# Fitting an antibody to a DUF3717 protein surface

This site asks a binder to cover isoleucine and phenylalanine side chains while also satisfying the glutamines, arginines and aspartate around them. Burying hydrocarbon generally pays, but burying a polar group without a partner is costly. The target is a DUF3717 domain-containing protein from Chromobacteriaceae, possibly just one domain of it, and the binder is an antibody Fv. All structures, and all judgments of whether binding rises, falls or holds, are computed rather than measured.

Target sequence: MERITIQELQRAIGRCIHAEQKEPYRLPADASKMANVFGQMIYYQVDSWPVDDMKASEVEAFLRWKH

Starting Fv: VH: EVQLVESGGGLVRPGRSLRLSCTVSGFTLGIYQISWVRQAPGKGLEWISFIDIGKYDGTKEYAASVKGRFTISRDDSKNIAYLQMNSLKTEDTAVYYCTRKNYGVGDYFTLGPMDVWGQGTTVTVSS VL: DIQMTQSPSSLSASVGDRVTITCRTSQDIVLFLAWYQQKPGKAPKLLIFDATKLQTGVPSRFSGSGSGTVFTLTISSLQPEDFAAYYCQQLYETPYTFGQGTRLEIK

The two are predicted to dock like this:
């Protein structure tokens, strides 16, 4: 996988929140990592992001929740 | 203050084309996905297309009922999105709404609801 | 495509009643569900997003619950202005299908 789309990332965040969120106003750790990438995509107004521009922890979080 | 206004509806014969515009105000279009949703007289809501954020060419998706006939586009510098409708059929008769999908930038994180809708523009396709 | 089935298709209720509308999906959509209200001749209005979160400006008598494949919208004490059609929508994958709608009539 060379790039992650904004829809793929949004679904992964949603799966993580559903599975792990304990309190309504605190994101789970993996969701927070993915939200950093999501925020960059919004800032740069792009609907995909290169995997090579992600931190290892962010890639790992996405891979845990992509499915 | 946040507003979407559709325009370009009207009465057309089958096989003709029509272009709808969605003009936004009170927010910056470039960070929102825009969808078109239609509602035939007396019927429910049907999602028909979106165009995602994308400085150069955002991803476009279409419902099977319009794919190949309708084209969505956006011009973020003008705060306008468009729906080009070709080869119109009587089944395309509906009120057409544009709506934005909120990614939650600057607010609480959200999973992308359609939070603001225009008032709609009516398209009637009739012989 | 993900099918969305609402029940009931219509109901009549009195002011002050508790009303529950159910939305069932043909596959797991996690929390990617929204509820909308539509009054005759008007555009839809967002009520509930992310299955359970109340949109700003919506009265607290509206609530959403559920996840996965079964979701509910509840109006805890029906008011005269709640006469409307109600739609659920999944936002998990395209096409972003709506339920067929529920008409709520005041007795």
């Amino acid at each position: 996988m060379e790039r992650i789309t904004i829809q793929e990332l949004q679904r992964a965040i949603g799966r993580c929140i559903h599975a792990e969120q304990k309190e309504p106003y605190r994101l789970p750790a993996d969701a927070s990592k993915m939200a950093n990438v999501f925020g960059q995509m919004i800032y740069y107004q792009v609907d995909s992001w290169p995997v090579d521009d992600m931190k290892a922890s962010e890639v790992e979080a996405f891979l845990r929740w992509k499915h | 203050e946040v507003q979407l206004v559709e325009s370009g509806g009207g009465l057309v014969r089958p096989g003709r084309s029509l272009r709808l515009s969605c003009t936004v105000s009170g927010f910056t279009l470039g960070i929102y996905q825009i969808s078109w949703v239609r509602q035939a007289p007396g019927k429910g809501l049907e999602w028909i297309s979106f165009i995602d954020i994308g400085k150069y060419d955002g991803t476009k998706e279409y419902a099977a009922s319009v794919k190949g006939r309708f084209t969505i586009s956006r011009d973020d510098s003008k705060n306008i999105a468009y729906l080009q409708m070709n080869s119109l059929k009587t089944e395309d008769t509906a009120v057409y709404y544009c709506t934005r999908k909120n990614y939650g930038v600057g607010d609480y994180f959200t999973l992308g609801p359609m939070d603001v809708w225009g008032q709609g523009t009516t398209v009637t396709v009739s012989s | 495509d993900i099918q969305m089935t609402q029940s009931p298709s219509s109901l009549s209720a009195s002011v002050g009643d508790r009303v529950t509308i159910t939305c069932r999906t043909s596959q797991d959509i996690v929390l990617f569900l929204a509820w909308y209200q539509q009054k005759p001749g008007k555009a839809p209005k967002l009520l509930i997003f992310d299955a359970t979160k109340l949109q700003t400006g919506v009265p607290s008598r509206f609530s959403g619950s559920g996840s996965g494949t079964v979701f509910t919208l509840t109006i805890s004490s029906l008011q005269p202005e709640d006469f409307a059609a109600y739609y659920c929508q999944q936002l998990y994958e395209t096409p972003y299908t709506f339920g067929q709608g529920t008409r709520l009539e005041i007795k």

Numbering is sequential along each chain. Antibody residues are labelled heavy or light, and each trial modifies the baseline, meaning the best design so far.

## The heavy loops beside target Q45, V46 and D47

Trial 1 is heavy G58A+P113G. The glycine grazes target D47, and the proline in CDR-H3 has no consistent target contact. The pair is predicted to bind better and becomes the baseline. Neither position gains a contact, although heavy K55 now rests against target Q45 and heavy D52 stops packing against target D47. A change in loop shape is plausible, but neither substitution can be credited alone.

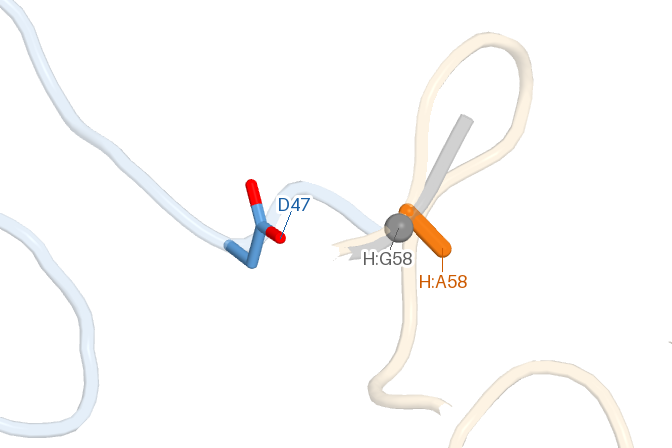
Heavy G58A beside target D47, with the old side chain gray, the new one orange and target residues blue. Only one of the repeated predictions is pictured each time, with dashes for its possible hydrogen bonds; the text counts only contacts that most of the models share.

Trial 2 makes heavy G30T+I53E. The glycine only brushes target Q45, whereas the isoleucine lies against target I42, Q45, V46 and D47. Predicted affinity decreases sharply. The threonine hydrogen-bonds to target Q45, but the glutamate gives up all four of the isoleucine's contacts and meets target I6 instead. Placing a carboxylate in a partly hydrophobic spot beside an aspartate is the likely problem.

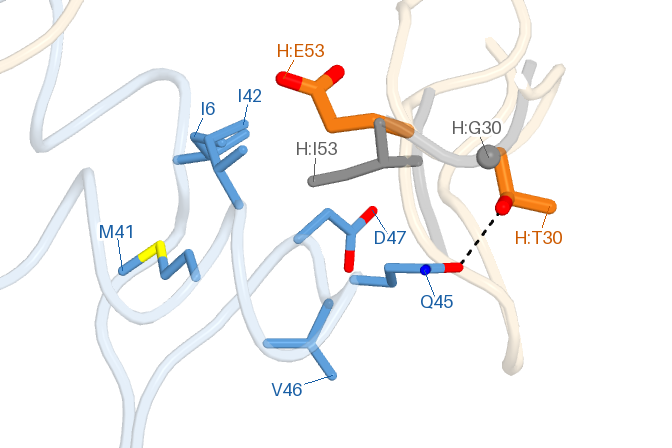
Heavy G30T+I53E with target I6, M41, I42, Q45, V46 and D47.

In trial 3, heavy G54N+G112V replaces two glycines, the first just reaching target Q45 and V46, the second target Q10. Predicted binding is weaker. The asparagine packs against target V46 and D47, but heavy D52 now sits near the like charge of D47, and heavy L111 leaves target G14. Either glycine may allow a backbone shape that larger residues disturb.

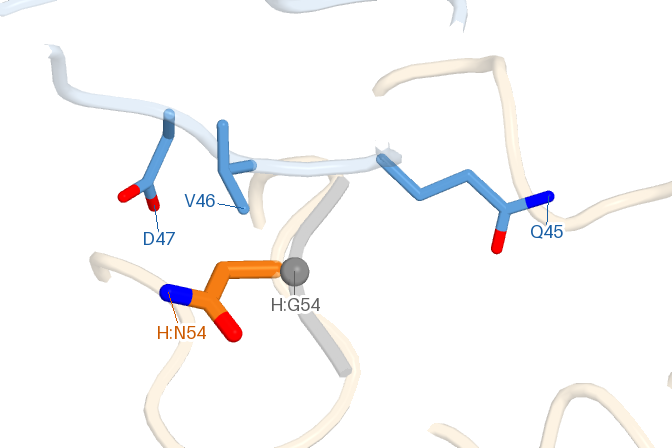
Heavy G54N beside target Q45, V46 and D47.

## The helix from target Q7 to H18

Trial 4 combines heavy L111S + light F32K. The leucine covers target G14 and makes a backbone hydrogen bond to target Q10, while the phenylalanine lies across target Q10, R11 and G14. The variant is predicted to bind worse. The antibody adopts a different pose, in which neither new residue holds a contact. A helical glycine leaves an open patch that large nonpolar side chains can cover, and serine and lysine probably suit it poorly.

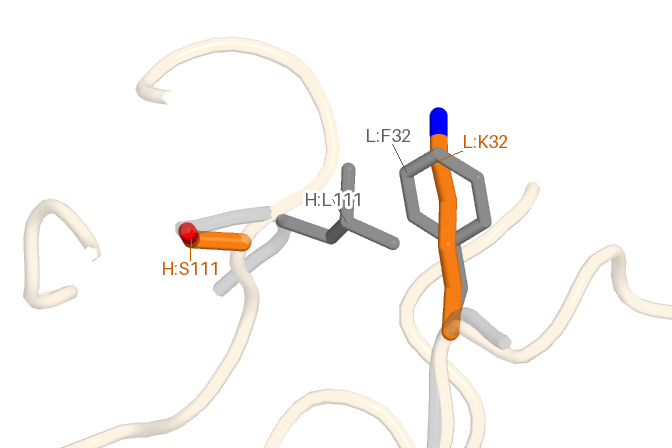
Heavy L111S + light F32K, with the old binder superimposed on the new pose.

Trial 5, heavy D52K, reverses the charge of a residue that hydrogen-bonds to target Q7. This is expected to reduce affinity. The lysine only skims target Q7 and D47, forming no salt bridge. Light Y92 gains a backbone hydrogen bond to target Q7, while heavy Y103 loses target I6. Lysine may simply be too long to place its charge usefully here.

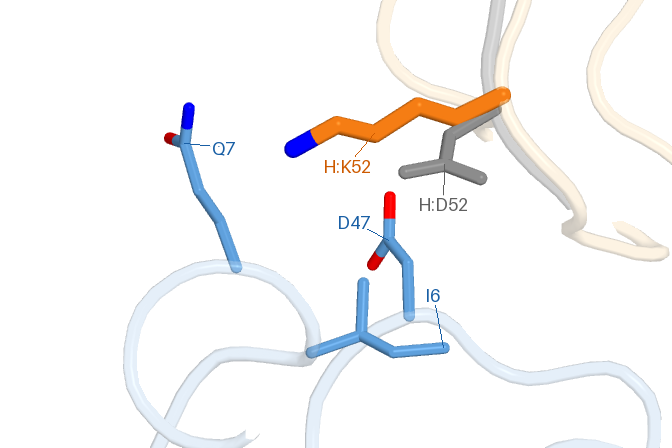
Heavy D52K with target I6, Q7 and D47.

Trial 6 is heavy Y56D + light L31G. The tyrosine has no lasting contact, and the leucine leans on target H18. This design is predicted to bind much more weakly. Neither replacement engages the target, light F32 loses target Q10, and the backbone hydrogen bond between heavy K55 and target Q45 disappears. Both ends of the interface seem to loosen, so either substitution could be responsible.

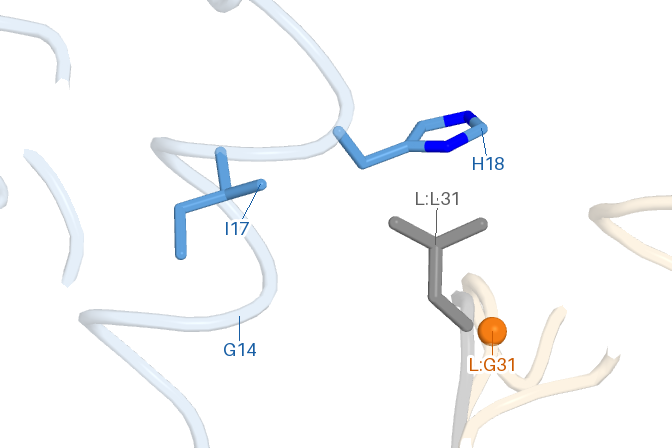
Light L31G near target G14, I17 and H18.

## CDR-H1 and CDR-H2 along target I42 to D47

Trial 7 introduces heavy G30I+G106F. The first glycine grazes target Q45, and the second makes no regular contact. Predicted affinity decreases. The new isoleucine packs against target Q45, but heavy I53 loses that residue and heavy I31 loses target I42. Heavy D52 also approaches target D47, and the phenylalanine finds no partner. The added bulk appears to rearrange existing packing without extending it.

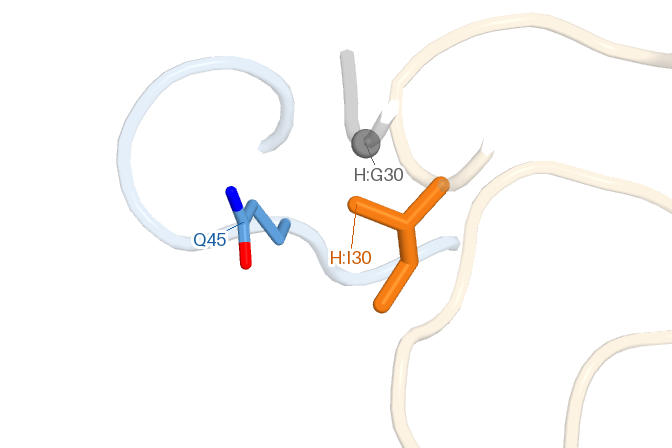
Heavy G30I beside target Q45.

Trial 8 makes heavy I53L+N102Q. The isoleucine contacts target I42, Q45, V46 and D47, while the asparagine has no stable target partner. The result is predicted to bind more tightly, and both substitutions are carried forward. Leucine keeps the same four contacts, and glutamine adds none. The backbone hydrogen bond to target Q45 passes from heavy K55 to heavy G54, and heavy D52 presses against target D47 despite their like charges. Leucine's different branching may seat the loop better, though the contacts do not clearly explain the gain.

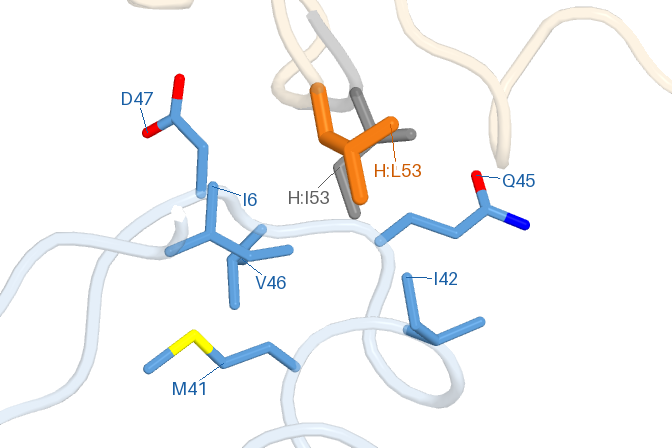
Heavy I53L among target I6, M41, I42, Q45, V46 and D47.

Trial 9, heavy I31T, alters a residue touching target I42 and Q45. Predicted binding is about the same, so the baseline keeps isoleucine. Threonine retains only target Q45, while heavy L53 picks up target I6 as heavy Y103 releases it. A smaller branched side chain seems sufficient at this position.

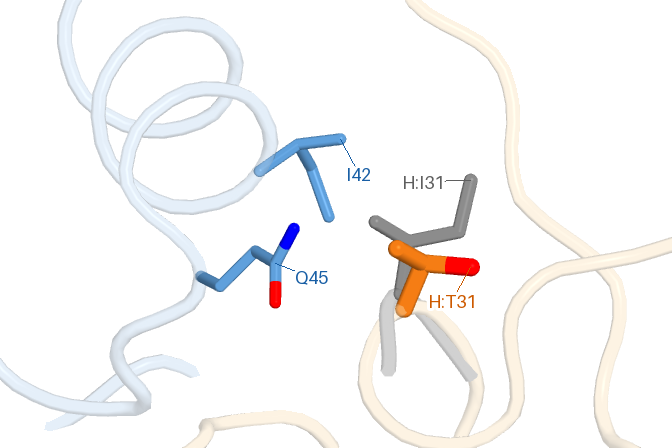
Heavy I31T with target I42 and Q45.

Trial 10 is heavy D52S. The aspartate hydrogen-bonds to target Q7 and lies against target D47. Predicted affinity increases, and serine joins the baseline. Its hydrogen bonds reach both target residues, so the likely benefit is that a charge repulsion becomes a favorable polar contact, at a short reach that lysine did not match. Nearby, heavy L53 gains target I6, and heavy K55 recovers its packing and backbone bond with target Q45.

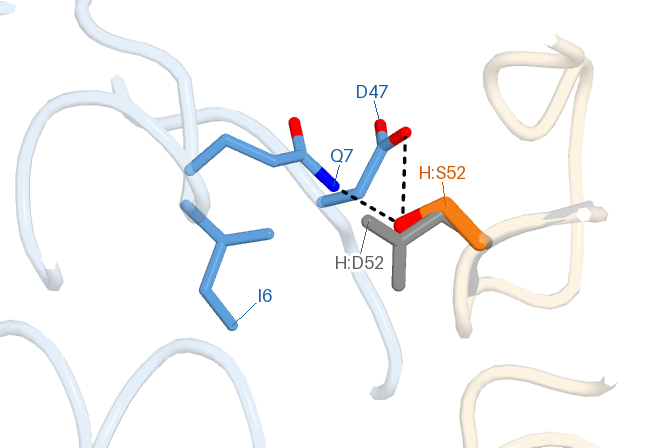
Heavy D52S with target I6, Q7 and D47.

## The hydrophobic face around target F38 and its border

Trial 11 pairs heavy F109Y + light L31M. In the baseline, the phenylalanine nestles among target Q10, I13, L27, A35 and F38, and the leucine touches target H18. The pair is predicted to bind worse. Tyrosine contacts target I13, I17 and F38, while methionine reaches target G14 and H18. Hydrogen bonds from heavy K101 to target Q10 and from heavy S52 to target D47 are lost. An extra hydroxyl may fit this largely nonpolar pocket badly, although methionine could contribute too.

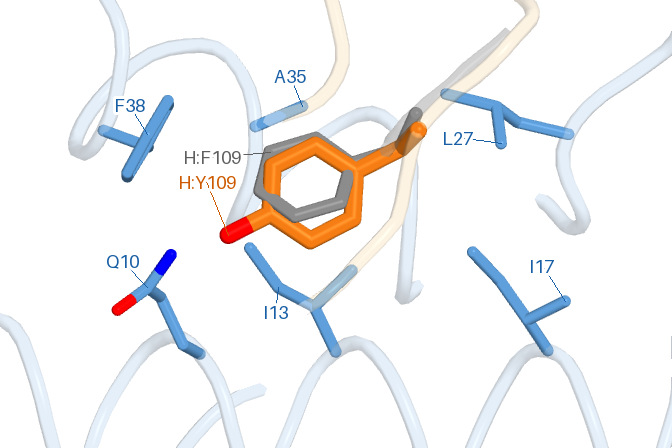
Heavy F109Y among target Q10, I13, I17, L27, A35 and F38.

Trial 12, heavy G54F, puts a ring where glycine lightly meets target Q45 and V46. The substitution is expected to reduce affinity. The ring packs against target Q45, V46 and D47, but heavy S52 loses its bond to target Q7, heavy L53 leaves target I6, and heavy K55 stops packing against target Q45. Together with the earlier asparagine variant, this suggests that a side chain here makes contacts at the expense of the overall fit.

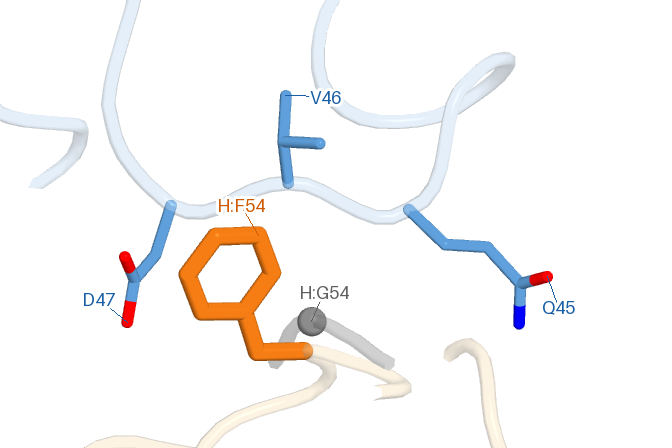
Heavy G54F beside target Q45, V46 and D47.

Trial 13 makes heavy L53R+Y108L. The leucine touches target I6, Q45, V46 and D47, and the tyrosine rests on target Y25. Predicted binding is weaker. Arginine keeps the same neighbors without forming a salt bridge, the target Y25 contact vanishes, and heavy S52 loses its bond to target D47. Partial burial of a charge, lost aromatic packing or both could account for this.

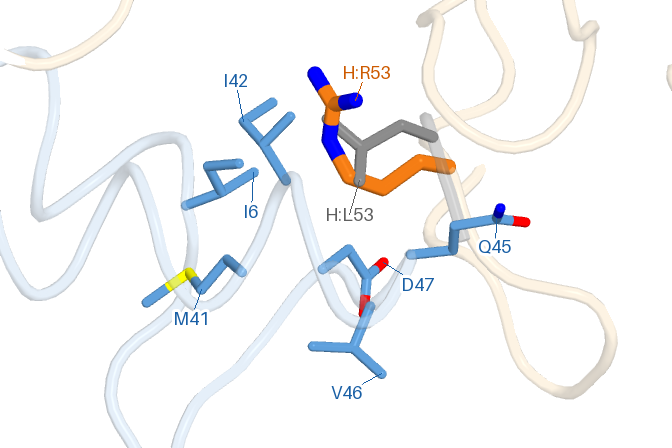
Heavy L53R among target I6, M41, I42, Q45, V46 and D47.

Trial 14 is heavy I31T+Y103N. The isoleucine now contacts target Q45, and the tyrosine covers target F38 and I42. Predicted affinity is essentially unchanged, and the baseline stands. Threonine keeps target Q45 and asparagine keeps target I42, but neither asparagine nor heavy V105 packs against target F38. The tyrosine ring apparently contributes less than its location suggests.

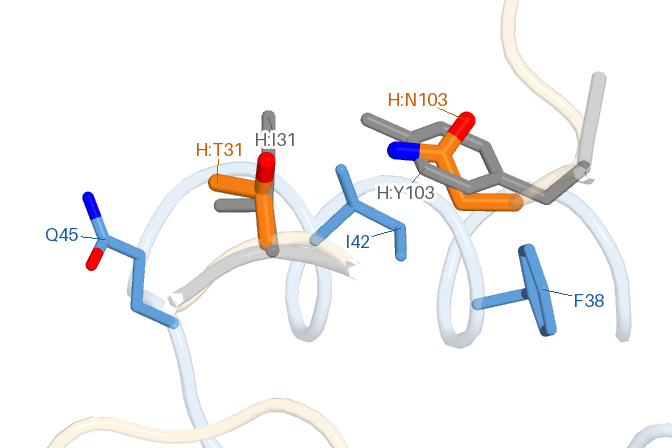
Heavy I31T+Y103N with target F38, I42 and Q45.

Trial 15 changes that same tyrosine over target F38 and I42 by itself, as heavy Y103D. It is predicted to bind about as well as the baseline and is not retained. Aspartate hardly reaches either residue, while heavy I31 and V105 both gain contact with target I42. These neighbors may compensate for the missing ring.

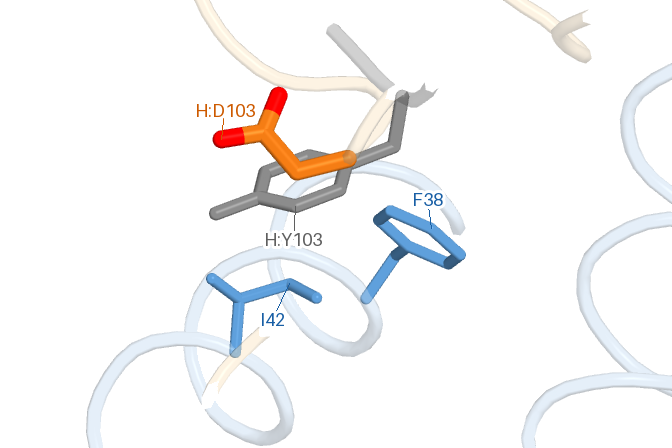
Heavy Y103D near target F38 and I42.

## Aromatic side chains near target Y25, Q10 and Q7

Trial 16 combines heavy Y108W + light F32I. The tyrosine sits against target Y25, and the phenylalanine spans target Q10, R11 and G14. Predicted affinity decreases greatly. Tryptophan merely brushes target L27, and isoleucine holds only target R11. Target Q10 also loses its hydrogen bonds with heavy K101 and the heavy L111 backbone. Disruption around that glutamine is a plausible cause, though the two substitutions cannot be separated.

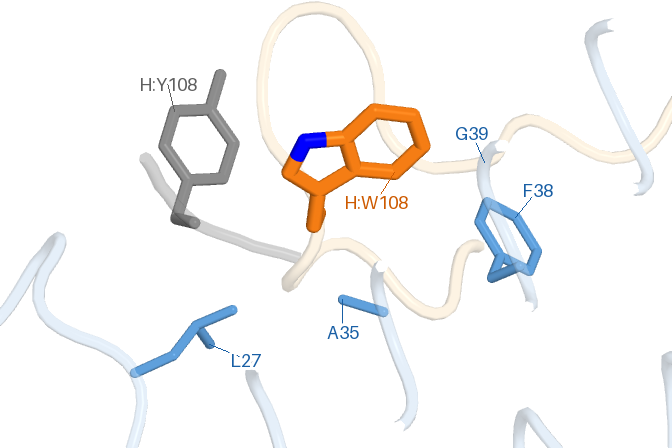
Heavy Y108W near target L27, A35, F38 and G39, with the old binder superimposed on the new pose.

Trial 17 is heavy G30Y + light Y96F, at residues that graze target Q45 and Q7, respectively. Predicted binding stays about level, leaving the baseline in place. The new tyrosine packs against target Q45 as heavy L53 and K55 cease to. The phenylalanine has no persistent contact, and heavy S52 loses its bond to target Q7. Gains and losses may roughly cancel.

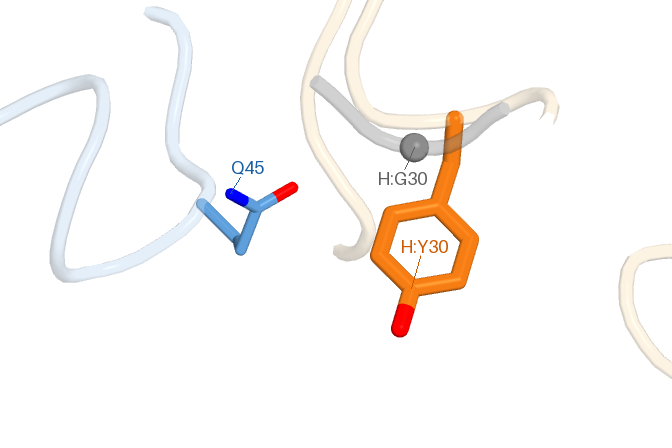
Heavy G30Y beside target Q45.

## The whole interface

The best design comes from trial 10 and carries heavy D52S+I53L+G58A+N102Q+P113G, with the light chain unchanged. It is predicted to bind far better than the starting Fv.

Final Fv: VH: EVQLVESGGGLVRPGRSLRLSCTVSGFTLGIYQISWVRQAPGKGLEWISFISLGKYDATKEYAASVKGRFTISRDDSKNIAYLQMNSLKTEDTAVYYCTRKQYGVGDYFTLGGMDVWGQGTTVTVSS VL: DIQMTQSPSSLSASVGDRVTITCRTSQDIVLFLAWYQQKPGKAPKLLIFDATKLQTGVPSRFSGSGSGTVFTLTISSLQPEDFAAYYCQQLYETPYTFGQGTRLEIK

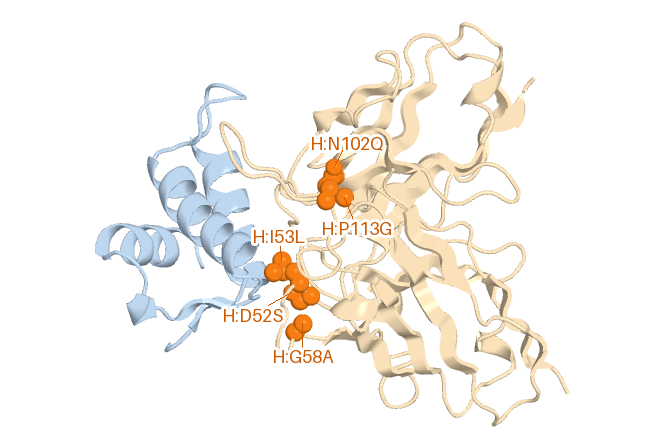
The final complex, with the target pale blue, the binder pale orange and side chains that differ from the start as orange spheres.

Beside target Q45 to D47, the predictions favor a compact CDR-H2, with a small neutral hydrogen-bonding residue at heavy 52, an aliphatic one at heavy 53 and glycine at heavy 54. Serine at heavy 52 is the only gain isolated to one substitution. Heavy K55 and T59 add hydrogen bonds to target Q45 and D47.

Across the helices and adjoining loop, they favor keeping aromatic heavy Y108, heavy F109 and light F32, along with aliphatic heavy L111 and light L31, although that evidence comes from paired substitutions. Heavy K101 bonds to target Q10, and light Y92 to target R11 and R15, but neither is varied. Heavy 31 and 103 tolerate smaller polar residues.

The predictions argue against charge at heavy 52 and probably heavy 53, against disturbing the partners of target Q10, and against bulk that gains a contact by displacing its neighbors.